Q: A tryptophan sits on a helix of the target, a Bacillaceae uridine kinase, in a site of leucines and charged side chains. The binder is a 79-residue miniprotein.

Target: METIIRDIVHQREKNKPFIIGIDGLGGAGKTTCAKCLQHALISKGMKVVLLHMDDFIHPKRIRYNHEKADWHCYYYLQWRYDYILKNILKPIQLGEEIHCTVEIYDKFQDNYFLKQLDIDNQTILIIEGVFIQRPLLRDYFHYVIYLHVSKEKRLKRVLKRDTYIGDWSMILEKYENRYFPAEDIYVSQCCPDEKADYVVGKV

Starting binder: MTNEEKLKRLGEIFKFYIENDDLSEEERKAIEEEAKELGKQLNGNVTKEAERLARLYARLLRHLFGIDIDLSKLKVVDD

The two are predicted to dock like this:
């Protein structure tokens, strides 16, 4: 944690927003890590905004296309990348501040609600999510942390956590058909542990 | 032990493993070895429900412990 904070303070430019990516596969602990980092940076007097990639996903009719394999839907149809790029990442790359409303996915309604987003030139923006080091996104991040957690440990966590899917059999089926194959493609093609500025290994 | 008793024990092992975040290497290895031996000993006649559980636990052995077991020795029998 202290090494990450030192790197951020050293690399941060005045009068420009700074974007931190927290990457990791499903069950790696990204949200917890992001909240801990946010708290630590705020305690040092910094303005920090946290965004979750899963707030920017397509509705179910797009994300679950029954004529395509589940992993294809997850890898190619899950996230509103054009929306994130247009409204958040590209403006910040151009040095612009953000003062707008954005659509946030409501998983209970399968719809969106509007949320005010304010990112000024002193803001550190943390974005946590899966697949954030894909080529269309990677270069927009100034600093990327990759949480490297074994598949066995991640599966153990999600078997305990993801009871909304159903019993162990239903959880395993969803992971085997949807999440694991997409994650294997990501790791093979994007090498997230090699591309990240900092890798947190398990202990 | 019967197939039903082996499957019940496997279920208990997996529940314990999944619910405990902080197992020693010795504890993990003991659990893994017991689960492996029980899985290998599944053989002969089973109900349809027992086969379903056996297939689930075989998948858990593979994903959690890297252990493959052969379920071709099971024969589903009616009620």
């Amino acid at each position: 944690m202290e090494t990450i904070i030192r790197d951020i303070v050293h690399q941060r430019e005045k009068n420009k927003p700074f974007i931190i990516g927290i990457d990791g596969l499903g069950g790696a602990g990204k949200t917890t890590c992001a909240k801990c980092l946010q708290h630590a940076l705020i305690s040092k007097g910094m303005k920090v905004v946290l965004l979750h990639m899963d707030d920017f996903i397509h509705p179910k009719r797009i994300r679950y296309n029954h004529e395509k394999a589940d992993w294809h839907c997850y890898y190619y149809l899950q996230w509103r990348y054009d929306y994130i790029l247009k409204n958040i990442l590209k403006p910040i790359q151009l040095g612009e501040e953000i003062h707008c409303t954005v659509e946030i996915y409501d998983k209970f309604q399968d719809n969106y609600f509007l949320k005010q987003l304010d990112i000024d030139n002193q803001t550190i923006l943390i974005i946590e999510g899966v697949f954030i080091q894909r080529p269309l996104l990677r270069d927009y991040f100034h600093y990327v942390i990759y949480l490297h957690v074994s598949k066995e440990k991640r599966l153990k966590r999600v078997l305990k956590r993801d009871t909304y899917i159903g019993d162990w059999s239903m959880i395993l089926e969803k992971y085997e058909n949807r999440y694991f194959p997409a994650e294997d493609i990501y790791v093979s093609q994007c090498c997230p542990d090699e591309k990240a500025d900092y890798v947190v290994g398990k202990v | 032990m019967t197939n039903e008793e082996k499957l019940k024990r496997l279920g208990e092992i997996f529940k314990f493993y999944i619910e405990n975040d902080d197992l020693s290497e010795e504890e993990r290895k003991a659990i893994e070895e017991e689960a492996k031996e029980l899985g290998k000993q599944l053989n002969g006649n089973v109900t349809k429900e027992a086969e379903r559980l056996a297939r689930l636990y075989a998948r858990l052995l593979r994903h959690l412990f890297g252990i493959d077991i052969d379920l071709s020795k099971l024969k589903v029998v009616d009620d």

What kind of evidence is there?

A: All structures and binding effects here are computed predictions, not laboratory measurements. Each mutant is compared with the reference, the best design so far.

Q: Binder I18, on helix 1, lies against target L159, K160 and W168. Is complex formation favoured or disfavoured by I18→F?

A: Disfavoured, in the prediction. F18 still touches L159 and W168, adds K156 and makes a backbone hydrogen bond to K160. The contacts don't explain the loss, though the ring may fit less well than a compact, branched side chain.

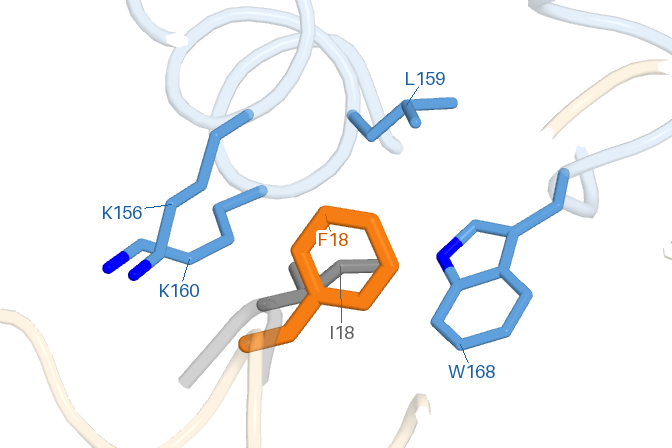
I18→F near target K156, L159, K160 and W168, with the old side chain gray, the new one orange and target residues blue. In every panel, a dashed line is a polar contact in that particular model; the text goes by what most predictions agree on, which may be fewer bonds.

Q: Binder Y17 rests on target K156, both it and N20 make backbone hydrogen bonds to that lysine, and E19 grazes target K160. After Y17→N + E19→L + N20→A, is binding more or less avid?

A: Less avid, the prediction suggests. N17 hardly reaches K156, A20 loses steady contact and L19 stays marginal. The loosened hold on K156 is the likely cost.

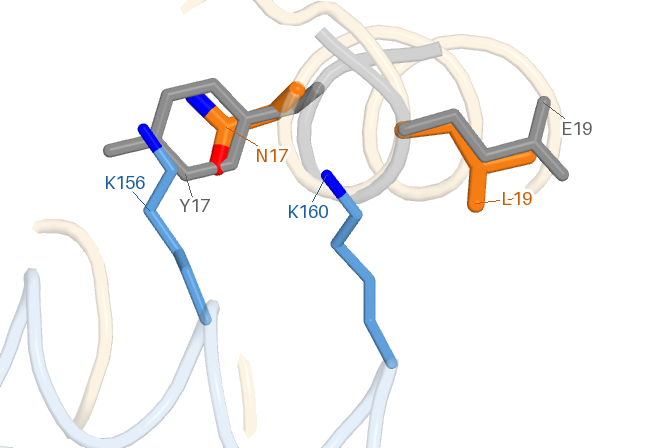
Y17→N and E19→L with target K156 and K160.

Q: Back at binder I18, beside target L159 and W168, would you estimate that I18→H strengthens, weakens or preserves binding?

A: Weakens it greatly, by this computed estimate. No reliable binding pose emerges. A polar ring probably suits these hydrophobic neighbours poorly.

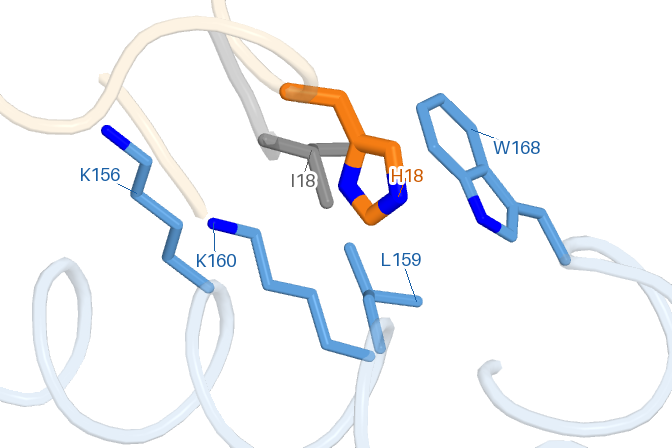
I18→H with target K156, L159, K160 and W168.

Q: Binder F14 and L60, from helices 1 and 3, both press on target W168, and L60 also meets L172. Is F14→N + L60→I an improvement?

A: No, a large predicted regression, with no dependable pose. Making one neighbour polar and reshaping another may spoil the packing around W168, but their effects can't be separated.

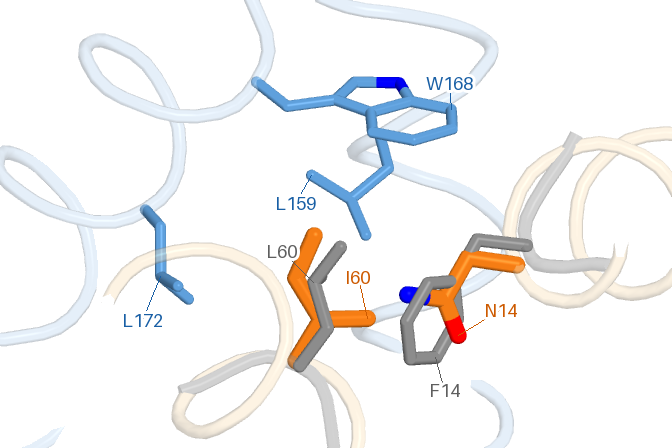
L60→I and F14→N with target L159, W168 and L172.

Q: Binder D21, in a loop, forms a salt bridge with target K160, and L64 on helix 3 touches target L155. Does D21→E + L64→F favour or disfavour the complex?

A: It is predicted to favour it, and this becomes the reference. E21 pairs with target R157 instead, while F64 spreads across E152, L155, K156 and L159. Binder R59 also gains a hydrogen bond to target S169. Longer acidic reach and broader packing could each contribute.

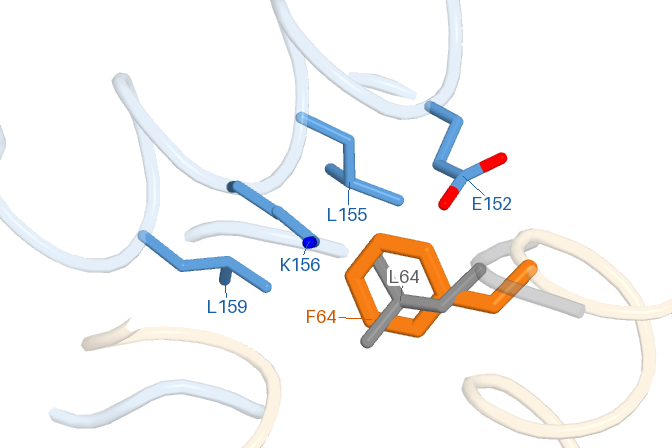
L64→F with target E152, L155, K156 and L159.

Q: Binder I18 sits against target L159, K160 and W168, and R62 pairs with target E176. Is binding more or less avid after I18→L + R62→L?

A: Much less avid, as modelled. L18 touches K156, L159 and W168, but L62 has no stable partner. The binder's E21 salt bridge and R59 hydrogen bond also vanish. Lost charge pairing and an altered shape at 18 are both plausible causes.

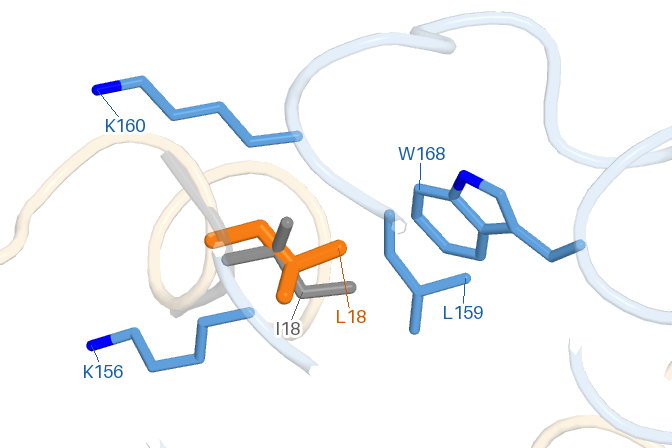
I18→L with target K156, L159, K160 and W168.

Q: Binder F14 touches target W168, R59 contacts S169, L172 and E176, and F64 covers the patch around L155. What is your estimate for F14→M + R59→D + F64→M?

A: Weaker predicted binding. M14 only brushes W168, M64 misses L159, and D59 puts a negative charge near E176 in place of a salt bridge. E21 loses its pairing too. Thinner packing and repulsion may both count.

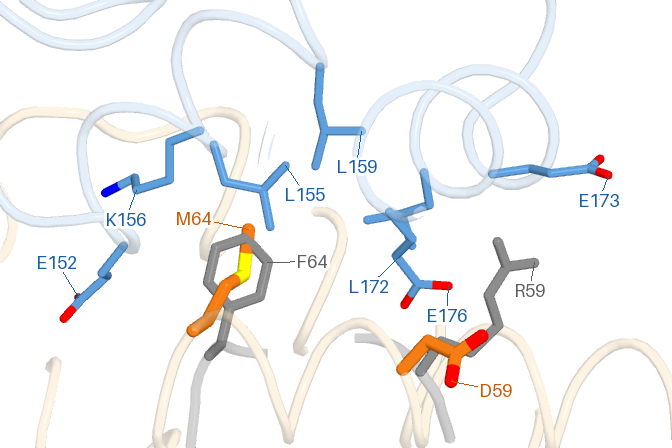
F64→M and R59→D with target E152, L155, K156, L159, L172, E173 and E176.

Q: Binder E19 only grazes target K160, while D22 in the loop and A50 on helix 3 make no lasting target contact. Does E19→D + D22→N + A50→G improve binding?

A: Yes, a predicted improvement, and all three carry forward in the new reference. D19 remains marginal, and N22 and G50 make no steady contact, so the interface doesn't explain the gain.

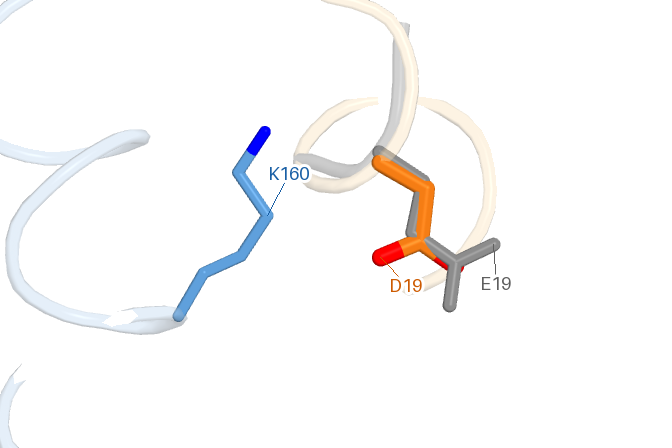
E19→D with target K160.

Q: Binder F14 lies on target W168, and E21 pairs with target R157. Is the complex favoured or disfavoured by F14→L + E21→R?

A: Strongly disfavoured, in the model. L14 keeps touching W168, now joined by binder K15, but R21 brings positive charge up to R157. Binder R28 and R59 lose contacts with target E152 and S169, respectively. Repulsion is a likely cause, though the lost ring may matter too.

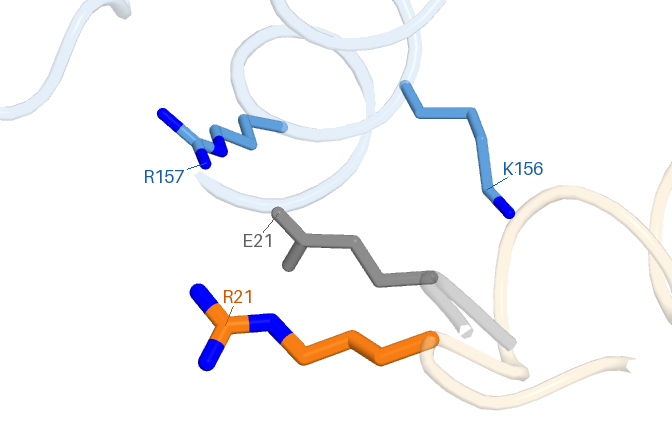
E21→R with target K156 and R157.

Q: Binder D19 just skims target K160. Is binding more or less avid after the reversion D19→E?

A: Apparently neither; predicted binding is about the same, and D19 stays. E19 is equally peripheral, although binder R59 gains a hydrogen bond to the backbone of target S169. The earlier gain therefore probably owes more to D22→N, A50→G or both.

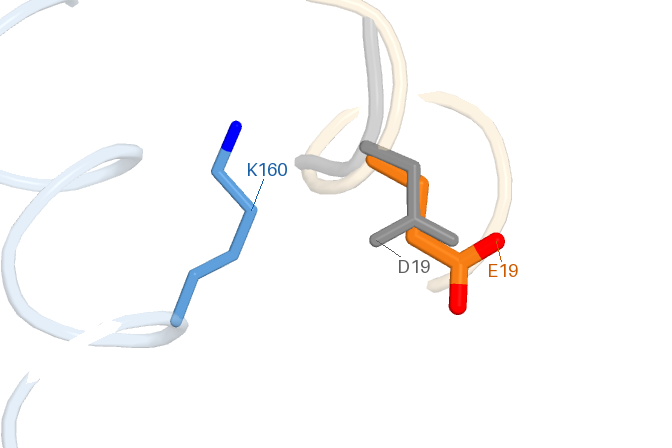
D19→E with target K160.

Q: Binder I18 now contacts target K156, L159, K160 and W168, with a backbone hydrogen bond to K160. Would I18→P strengthen, weaken or preserve binding?

A: Weaken it sharply, by this computed estimate, leaving no trustworthy pose. Proline lacks a backbone NH and may distort helix 1 as well as removing the isoleucine's packing.

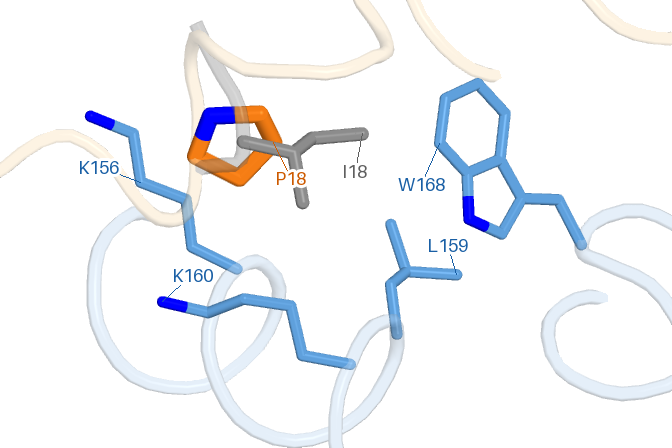
I18→P, laid onto the reference pose, with target K156, L159, K160 and W168.

Q: With binder I18 in that same niche and loop residue L23 hardly touching target K156, is I18→N + L23→I an improvement?

A: No, a large predicted regression. N18 keeps most of the contacts and I23 stays marginal, but binder F14 comes off target W168 and E21 off R157. A polar amide in this hydrophobic niche may unsettle its neighbours, though L23→I could share the blame.

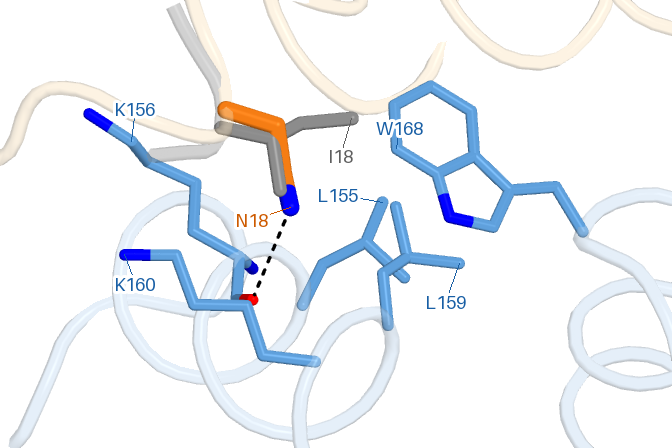
I18→N with target L155, K156, L159, K160 and W168.

Q: On either side of the well-packed binder I18, K15 brushes target W168 and D19 brushes K160. Does K15→W + I18→W + D19→Y favour or disfavour the complex?

A: It heavily disfavours it, in the prediction, and no convincing pose is found. Three bulky rings may crowd the site, consistent with the setback from phenylalanine at 18.

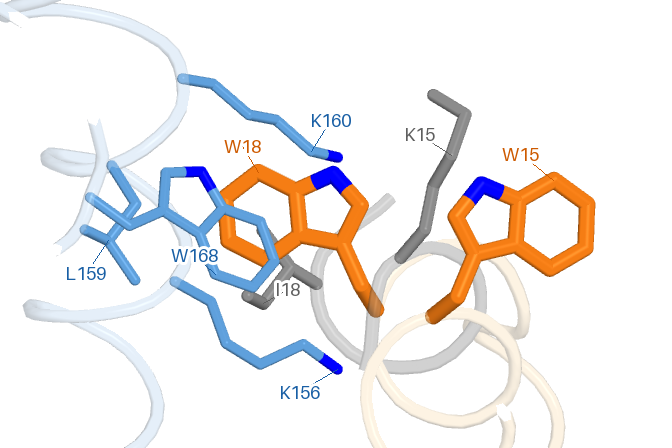
I18→W and K15→W with target K156, L159, K160 and W168.

Q: Binder D19 has only its glancing contact with target K160. After D19→S, is binding more or less avid?

A: Neither, it seems; modelled binding is essentially unchanged, and the reference stands. S19 is just as marginal, and binder I18 stops packing against K160. A charge at 19 appears dispensable.

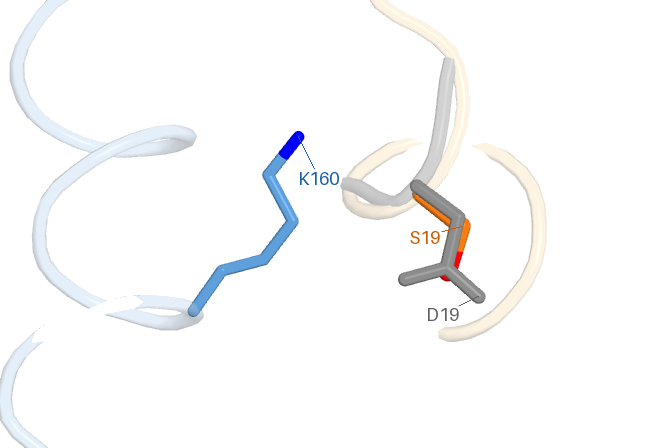
D19→S with target K160.

Q: Binder Y17 now lies against target E152 and K156, hydrogen bonding to E152 and, through backbone, to K156. What is your best estimate for Y17→W?

A: Stronger predicted binding, making this the reference. W17 keeps the packing and the backbone bond, but gives up the hydrogen bond to E152. The broader ring probably covers the aliphatic stems of these side chains better. That apparently outweighs binder R28 losing its packing on E152 and approaching the like-charged K156.

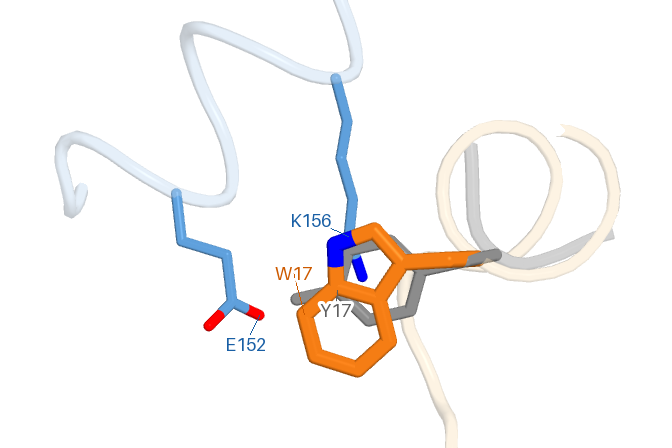
Y17→W with target E152 and K156.

Q: Binder R59 hydrogen bonds to target S169, rests on L172 and forms a salt bridge with E176. Does R59→Q improve binding?

A: No, a predicted regression. Q59 keeps the S169 and L172 contacts, and binder H63 also reaches L172, but neutral glutamine cannot form the salt bridge. That loss is the likely reason.

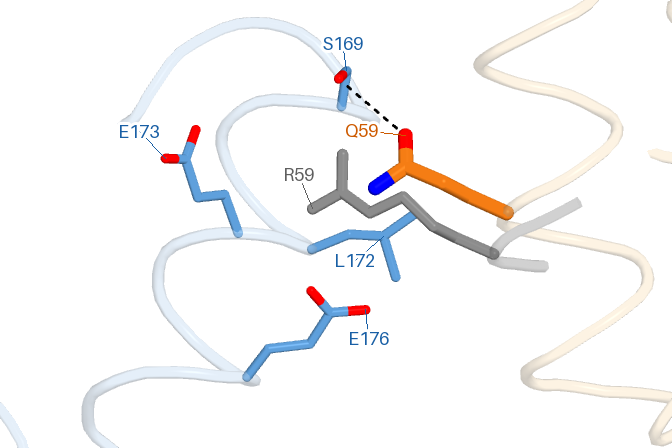
R59→Q with target S169, L172, E173 and E176.

Q: Which design is best overall?

A: The one carrying Y17→W + E19→D + D21→E + D22→N + A50→G + L64→F. It is predicted to bind far better than the start, with a confidently modelled interface.

Final binder: MTNEEKLKRLGEIFKFWIDNENLSEEERKAIEEEAKELGKQLNGNVTKEGERLARLYARLLRHFFGIDIDLSKLKVVDD

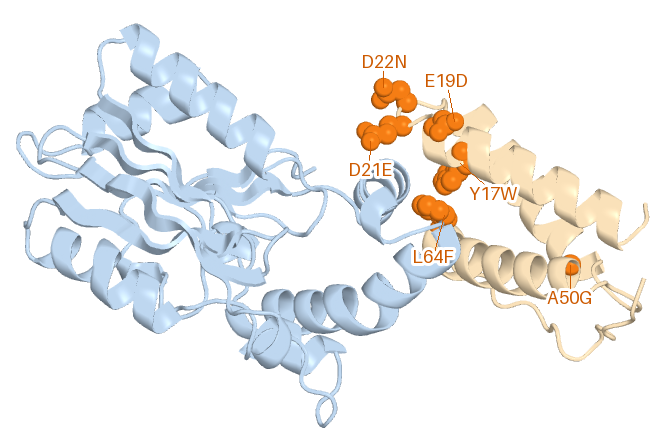
The final complex, with the target pale blue, the binder pale orange and side chains that differ from the start as orange spheres.

Q: What does this target want from a binder?

A: The predictions favour a hydrophobic cluster around target W168, supplied by binder F14, I18, L56 and L60. Position 18 appears to prefer isoleucine's compact, branched shape, since every mutant replacing it fares worse, alone or in combination. Broad aromatics suit the neighbouring patch, with W17 over target E152 and K156, and F64 reaching L155 and L159, although F64's benefit is never isolated. Binder H63 adds packing on target L155 and F180 and a hydrogen bond to E176.

Around this core, the predictions favour complementary charges: binder R59 and R62 for target E176, E21 for R157, and, in the final model, R28 for E152 and R52 for D167. Position 19 tolerates aspartate, glutamate or serine. They argue against rings, polar groups or proline at 18, shrinking the aromatics, removing the positive charge at 59, and placing like charges opposite target R157 or E176.